Target, phosphatidyl-N-methylethanolamine N-methyltransferase from Coccomyxa: MAAVDATTVASLTAPHLMYALIWFLPGLWKRAFSKPVKAFKVAATIGKALQFSAVMGWYVVKSREQGLKLDLLKVTWLQWGLFFGLVFLGQVLNIAVYQTLSTNGVYYGAKLGKKVAWKHGFPFNAVSHPQYLGAVLTIWGLTSLLWDVSPPGLTTLALYWSLLYAITAFWEQFL

Starting minibinder: MTKQELLEWAEKIPDEKFLELWTFMKRNGLRGSHQSGGSYEDVVKFFDSLSEEKIEELAELLKEYA

Co-folded model of the target and the binder:
């Protein structure tokens, strides 16, 4: 009775393997798609939907197996505060990245033959990887909400998903 | 050429040549997000940190693509 299954792990991992493919082998992506930035945007949107759907499906299946019901009355004031605070901050960072860089900046335009304009101010003046920090904050906001009403393994998935972003940030920073 | 003039020239580089400029900048110390040229502040810090040798090298690169 494994808390975390291979399908869920693979679904979390696959979009980050795609990010690596595009980062390290942009020529392959450009040969496959006439509009490579748009193609990446579509693929990344699908990848995000896959990740959230996989974790949601995992939650439903494991909760049913253990007879767990989502009981929001068990969620403490602290957990609600962490949920709203972290999700709000995470989404502010994500929106700010899109507003600052547009599609070309968000989806590896520099690697894919598109100029990325240099922008002033928030969020890059405060944080080196605001999009990925925003994603990680959102993940842990949701994890905080569900902390006491989830099957075992939620923290493992949240840590793994956060690690995927940290690794992606690492190669973008240094490689 | 001044650092300000060099920055202004870099901002005008054609789209198809941007990857070469960005690669030069990353190789020579530009740090930041996966969005090359991220904040203007990061780019200014990069240009401020360049040695005279690297300024000349970048100027030669930009002449090739401008």
């Amino acid at each position: 009775m494994a808390a975390v299954d291979a399908t869920t792990v693979a679904s979390l991992t696959a979009p980050h393997l795609m990010y690596a493919l595009i980062w390290f082998l942009p020529g392959l992506w450009k040969r496959a798609f006439s509009k490579p930035v748009k193609a990446f945007k579509v693929a990344a949107t699908i990848g995000k939907a896959l990740q959230f759907s996989a974790v949601m499906g995992w939650y439903v299946v494991k909760s049913r197996e253990q007879g767990l019901k989502l009981d929001l009355l068990k969620v403490t004031w602290l957990q609600w505060g962490l949920f709203f605070g972290l999700v709000f901050l995470g989404q502010v960072l994500n929106i700010a990245v899109y507003q600052t860089l547009s599609t070309n900046g968000v989806y590896y335009g520099a690697k894919l033959g598109k100029k990325v304009a240099w922008k002033h101010g928030f969020p890059f003046n405060a944080v080196s990887h605001p999009q990925y920090l925003g994603a990680v904050l959102t993940i842990w906001g949701l994890t905080s909400l569900l902390w006491d009403v989830s099957p075992p393994g939620l923290t493992t998935l949240a840590l793994y998903w956060s690690l995927l972003y940290a690794i992606t940030a690492f190669w973008e920073q240094f490689l | 050429m001044t650092k300000q003039e060099l920055l202004e020239w870099a901002e005008k580089i054609p789209d198809e040549k941007f990857l070469e400029l960005w690669t030069f900048m990353k190789r020579n110390g530009l740090r930041g997000s996966h969005q090359s040229g991220g904040s203007y502040e990061d780019v200014v810090k990069f240009f401020d940190s360049l040695s005279e040798e690297k300024i000349e090298e970048l100027a030669e690169l930009l002449k090739e693509y401008a």

The site centers on a target loop around K115 and W118, flanked by helical residues including W23, A110, E172 and Q173. Binder helices 1, 2 and 4 gather around W118, while helix 3 reaches target V106, Y108 and Q131. All structures and outcomes here come from computation, not from measurements of affinity. Each trial mutates the parent sequence, the best design so far, and only improvements are carried forward.

## Trial 1: two glycines

G32→K with G38→I is predicted to be unfavorable for binding. Loop residue G32 lies near target E172 and Q173, and helix 3 residue G38 near W118 and K119. Larger residues may crowd these sites, but the variant has no reliable pose to confirm this.

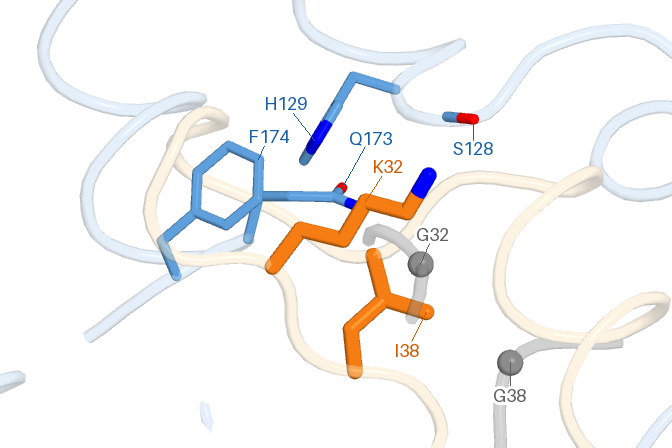
G38→I and G32→K overlaid on the parent pose near target S128, H129, Q173 and F174, with old side chains gray, new ones orange and target residues blue. Throughout, dashed lines are the polar contacts of just the one model drawn; the discussion ignores those that don't recur across predictions.

## Trial 2: positions 7, 13, 19 and 38

With L7→Q, I13→M, L19→M and G38→S, the binder ends up binding worse in the model. Its placement is uncertain. L7 originally packs against target W118 and L19 against K111; polar glutamine may suit the indole less well, though no mutation is isolated.

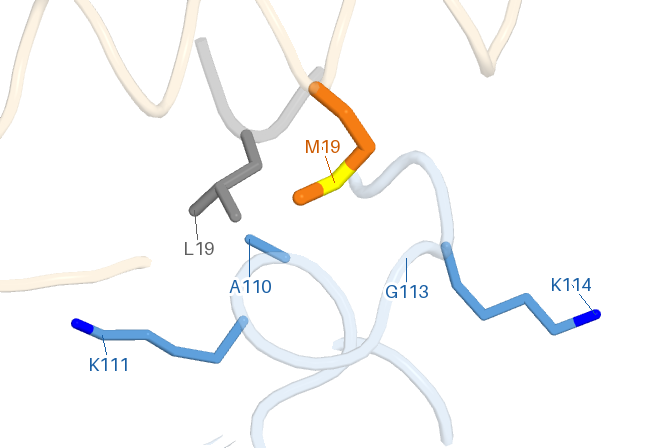
L19→M beside target A110, K111, G113 and K114.

## Trial 3: positions 13 and 15

If I13→V and D15→K are made, the parent sequence is expected to be roughly matched as a binder. Both positions keep their contacts with target K115, although binder L19 leaves K111. Position 13 hydrogen-bonds through its backbone, which may explain the tolerance for a shorter side chain.

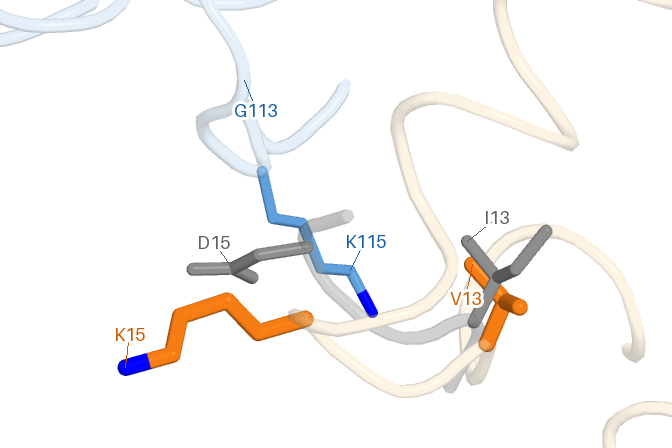
D15→K and I13→V beside target G113 and K115.

## Trial 4: positions 18, 32, 36 and 43

The binder bearing F18→L, G32→D, S36→R and V43→K is predicted to hold the target less well than the parent sequence. No dependable pose emerges. The mutations shrink F18, which spans target A110 and K114 to V116, and put a charge where V43 meets W118; either could weaken nonpolar packing.

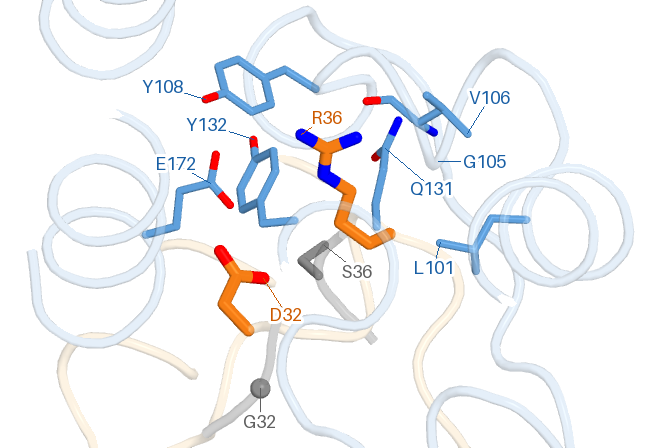
S36→R and G32→D overlaid on the parent pose near target V106, Y108, Q131 and E172.

## Trial 5: positions 13, 37 and 42

Combining I13→V, G37→I and D42→N is computed to be favorable for binding. In helix 3, G37 only skirts target W118, whereas I37 packs against V116 and forms a backbone hydrogen bond to W118. V13 keeps its bond, and N42 grazes target F124. Binder S33, Q35 and E41 gain packing, while L21 and M25 leave W118. The added hydrophobic contact is a plausible but unisolated cause. This variant becomes the parent sequence.

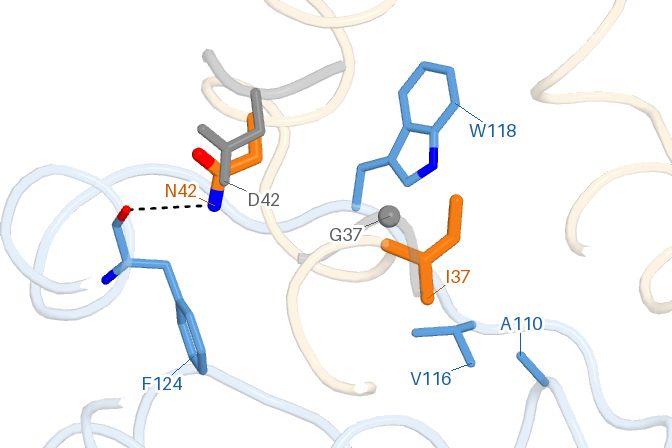
G37→I and D42→N with target A110, V116, W118 and F124.

## Trial 6: positions 15, 18 and 33

As for D15→L, F18→L and S33→R, predicted binding ends up much worse. The parent's D15 hydrogen-bonds to the backbone of target K115, which a leucine side chain cannot do, and S33 sits against target S128 and H129. F18 also shrinks again. With the pose unresolved, these possible costs cannot be separated.

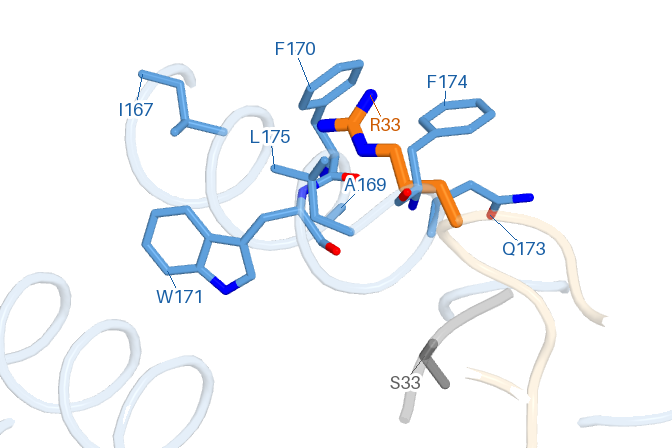
S33→R overlaid on the parent pose near target F170, W171, Q173 and F174.

## Trial 7: position 34

If H34→Y is made, the parent sequence is outperformed in predicted binding. In helix 3, histidine packs against target W23, V106, Y108 and E172. Tyrosine gives up V106 and one bond to E172, but adds packing on G105 and A110 and hydrogen bonds to the backbone of N104, G109 and A110. Its longer, hydroxyl-tipped side chain apparently reaches main-chain groups that histidine cannot. Y34 is carried forward.

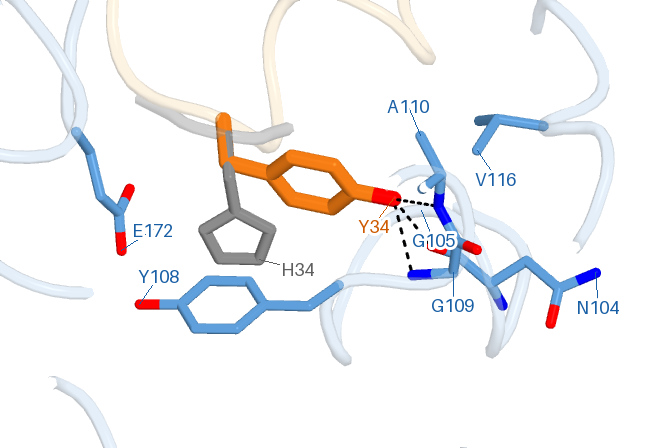
H34→Y among target N104, G105, Y108, G109, A110 and E172.

## Trial 8: positions 38 and 40

The binder bearing G38→V and Y40→I is expected to grip the target far less well than the parent sequence. It cannot be placed reliably. Both parent residues pair backbone to backbone with target K119, and Y40, in helix 4, packs against W118 and H120. Branched side chains may disturb this close approach.

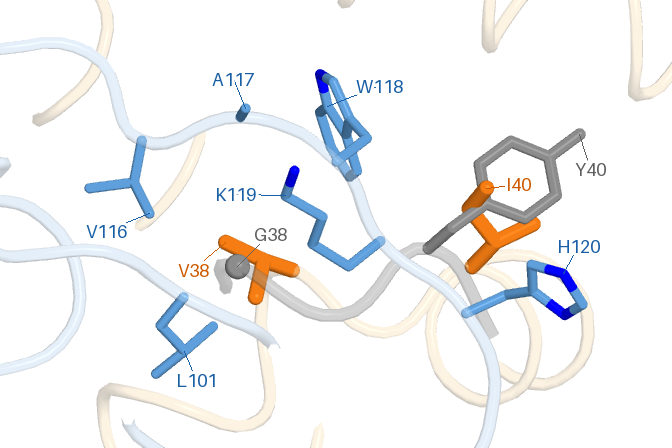
G38→V and Y40→I near target W118, K119 and H120.

## Trial 9: positions 7, 22, 32 and 36

The set L7→M, W22→F, G32→K and S36→A is predicted to favor binding. M7 still packs against target W118, and F22, in helix 2, retains W23 and A110 while releasing K111. K32 and A36 remain peripheral. Binder R31 gains a backbone bond to target Q173, while S33 and I37 each lose one. These exchanges do not clearly explain the gain, but they show that K32, also present in trial 1, can be accommodated. All four mutations enter the parent sequence.

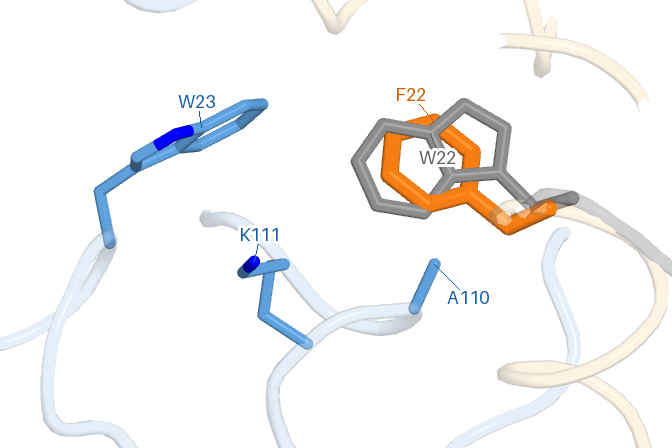
W22→F beside target W23, A110 and K111.

## Trial 10: positions 7, 19, 40 and 47

With M7→L, L19→V, Y40→L and F47→L, the binder ends up binding far worse in the model. L7 keeps target W118 and V19 stays marginal. L40 preserves the backbone bond to K119 but loses H120, and L47 loses its light contact with W118. Removing two aromatic rings may loosen packing around this loop.

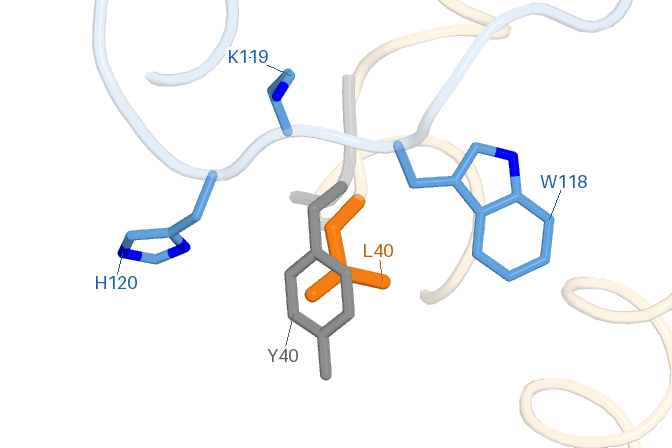
Y40→L beside target W118, K119 and H120.

## Trial 11: positions 13 and 26

If V13→Y and K26→Y are made, the parent sequence remains by far the better predicted binder. K26, in helix 2, hydrogen-bonds to the backbone of target E172 and Q173. Y26 extends this to W171 through L175, and Y13 bonds to K115, yet binder D15 loses K114 and K115, and F22 loses target W23. The bulky rings may gain local contacts by displacing their neighbors.

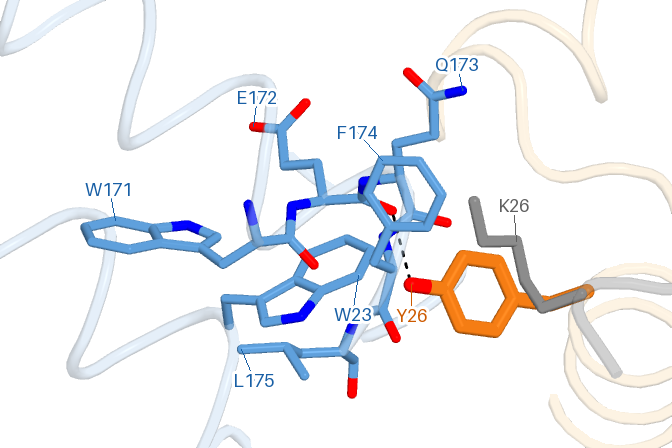
K26→Y with target W23 and W171 through L175.

## Trial 12: positions 35 and 40

The binder bearing Q35→E and Y40→R is computed to bind far more weakly than the parent sequence. No trustworthy pose results. Q35 lies against target L101, V106 and F124 and hydrogen-bonds to Q131. A charge may be costly in that largely nonpolar setting, as may losing the Y40 ring.

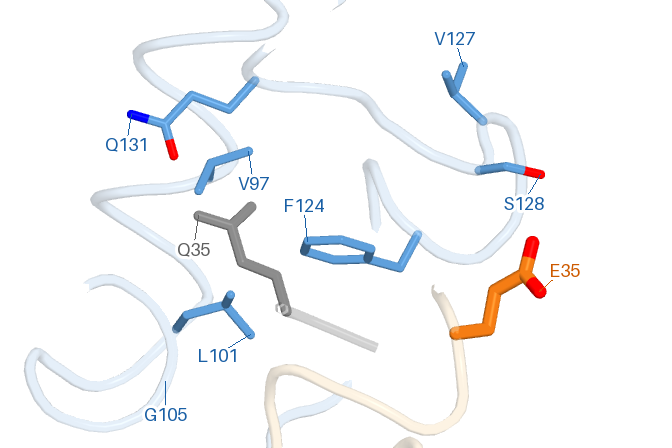
Q35→E overlaid on the parent pose near target L101, F124 and Q131.

## Trial 13: position 30

L30→F is predicted to be strongly unfavorable for binding. Either loop residue only brushes target Q173, but binder Y34 loses its packing on G105 and bonds to N104 and E172. The larger ring may act indirectly, shifting the loop that positions Y34.

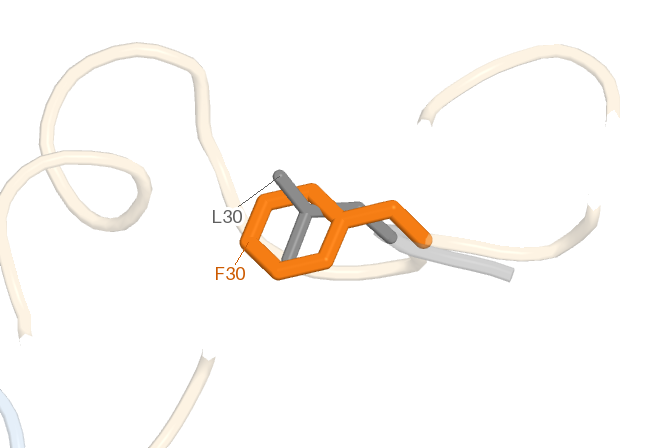
L30→F, with no target residue close enough to draw.

## Trial 14: positions 26, 32, 37 and 40

As for K26→N, K32→E, I37→L and Y40→F, expected binding ends up much worse. The pose is uncertain. N26 may be too short to reach the backbone of target E172 and Q173, and E32 brings negative charge near E172. The subtler changes, against target V116 and W118, cannot be judged separately.

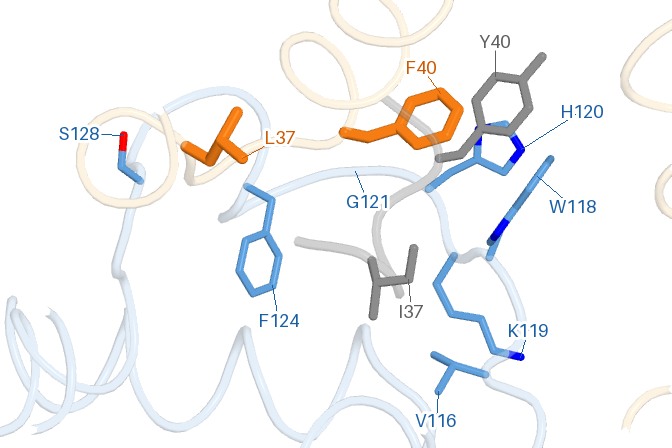
Y40→F and I37→L overlaid on the parent pose near target V116, W118 and H120.

## Trial 15: position 55

If I55→K is made, the parent sequence stays far ahead in predicted binding. Neither residue, in helix 5, makes steady contact with the target, yet binder Y34, Q35 and N42 each lose an interaction. The effect is presumably indirect, and the contacts leave its cause unclear.

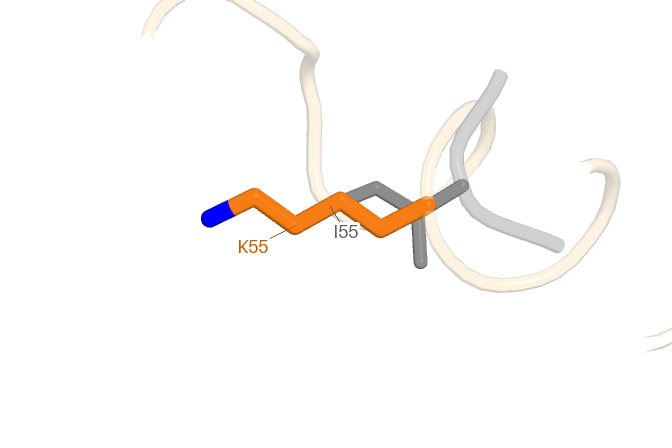
I55→K, with no target residue close enough to draw.

## Trial 16: positions 10, 15 and 31

The binder bearing A10→G, D15→V and R31→M is predicted to attach far less well than the parent sequence. It has no convincing pose. In the parent, these residues contact target W118, K114 and K115, and Q173, respectively. Glycine removes a packing methyl group and may destabilize helix 1, while valine offers no hydrogen-bonding side chain.

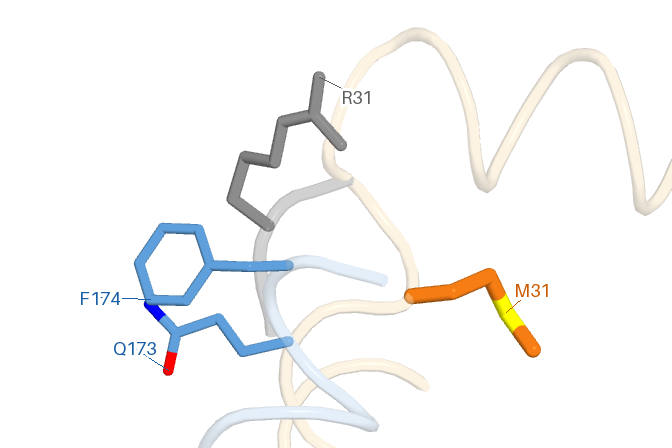
R31→M overlaid on the parent pose near target Q173 and F174.

## Trial 17: positions 9 and 55

W9→R with I55→K is computed to be favorable for binding. Neither position steadily contacts the target before or after; binder F18 gains target K114, and N42 loses its bond to F124. Since I55→K alone fares badly, W9→R, in helix 1, makes the difference in this background, perhaps through the binder's own packing. It is not tested alone. Both mutations join the parent sequence.

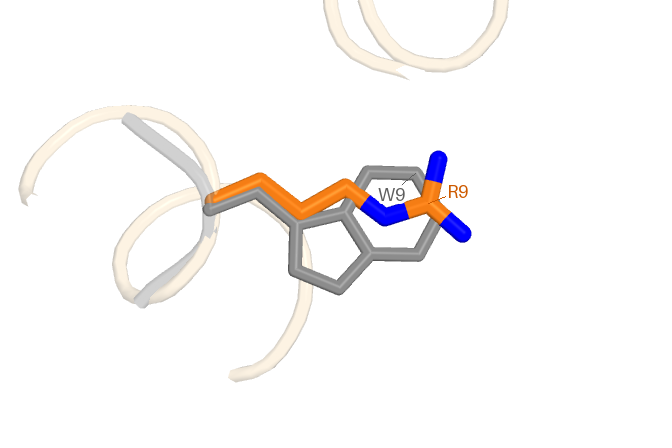
W9→R, with no target residue close enough to draw.

## Trial 18: position 15

With D15→H, the binder ends up binding much worse in the model. Histidine keeps the contact with target K114 and the bond to the K115 backbone, but binder F18 loses K114 and I37 loses V116, despite gains elsewhere. Lost attraction to the lysines is an incomplete explanation, because K15 is tolerated in trial 3; the ring may instead shift neighboring packing.

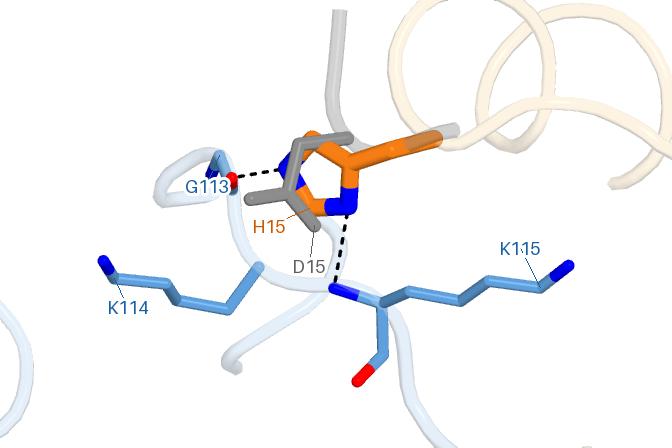
D15→H beside target G113, K114 and K115.

## The resulting design

The best design comes from trial 17: MTKQELMERAEKVPDEKFLELFTFMKRNGLRKSYQAIGSYENVVKFFDSLSEEKKEELAELLKEYA

It combines the mutations of trials 5, 7, 9 and 17, has a confidently modeled interface, and is predicted to bind far better than the starting design.

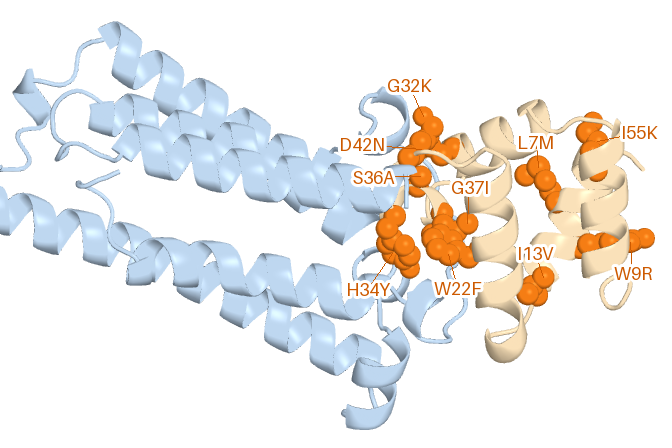
The final complex, with the target pale blue, the binder pale orange and side chains that differ from the start as orange spheres.

The predictions favor a nonpolar surround for target W118, supplied by binder M7, A10, Y40, V43 and F47, with F18 and I37 covering V116. The best-supported single choice is tyrosine at 34, which combines aromatic packing with hydrogen bonds to the target backbone. The favored design also has an aromatic residue at 22 against target W23, a long donor at 26 for the E172 and Q173 backbone, neutral glutamine at 35 for Q131, and aspartate at 15 beside K114 and K115.

G38 and Y40, which pair with target K119, are best retained, as is F18: every variant replacing them is predicted to bind worse, although always alongside other mutations. The predictions most directly disfavor histidine at 15, phenylalanine at 30, and lysine at 55 without arginine at 9.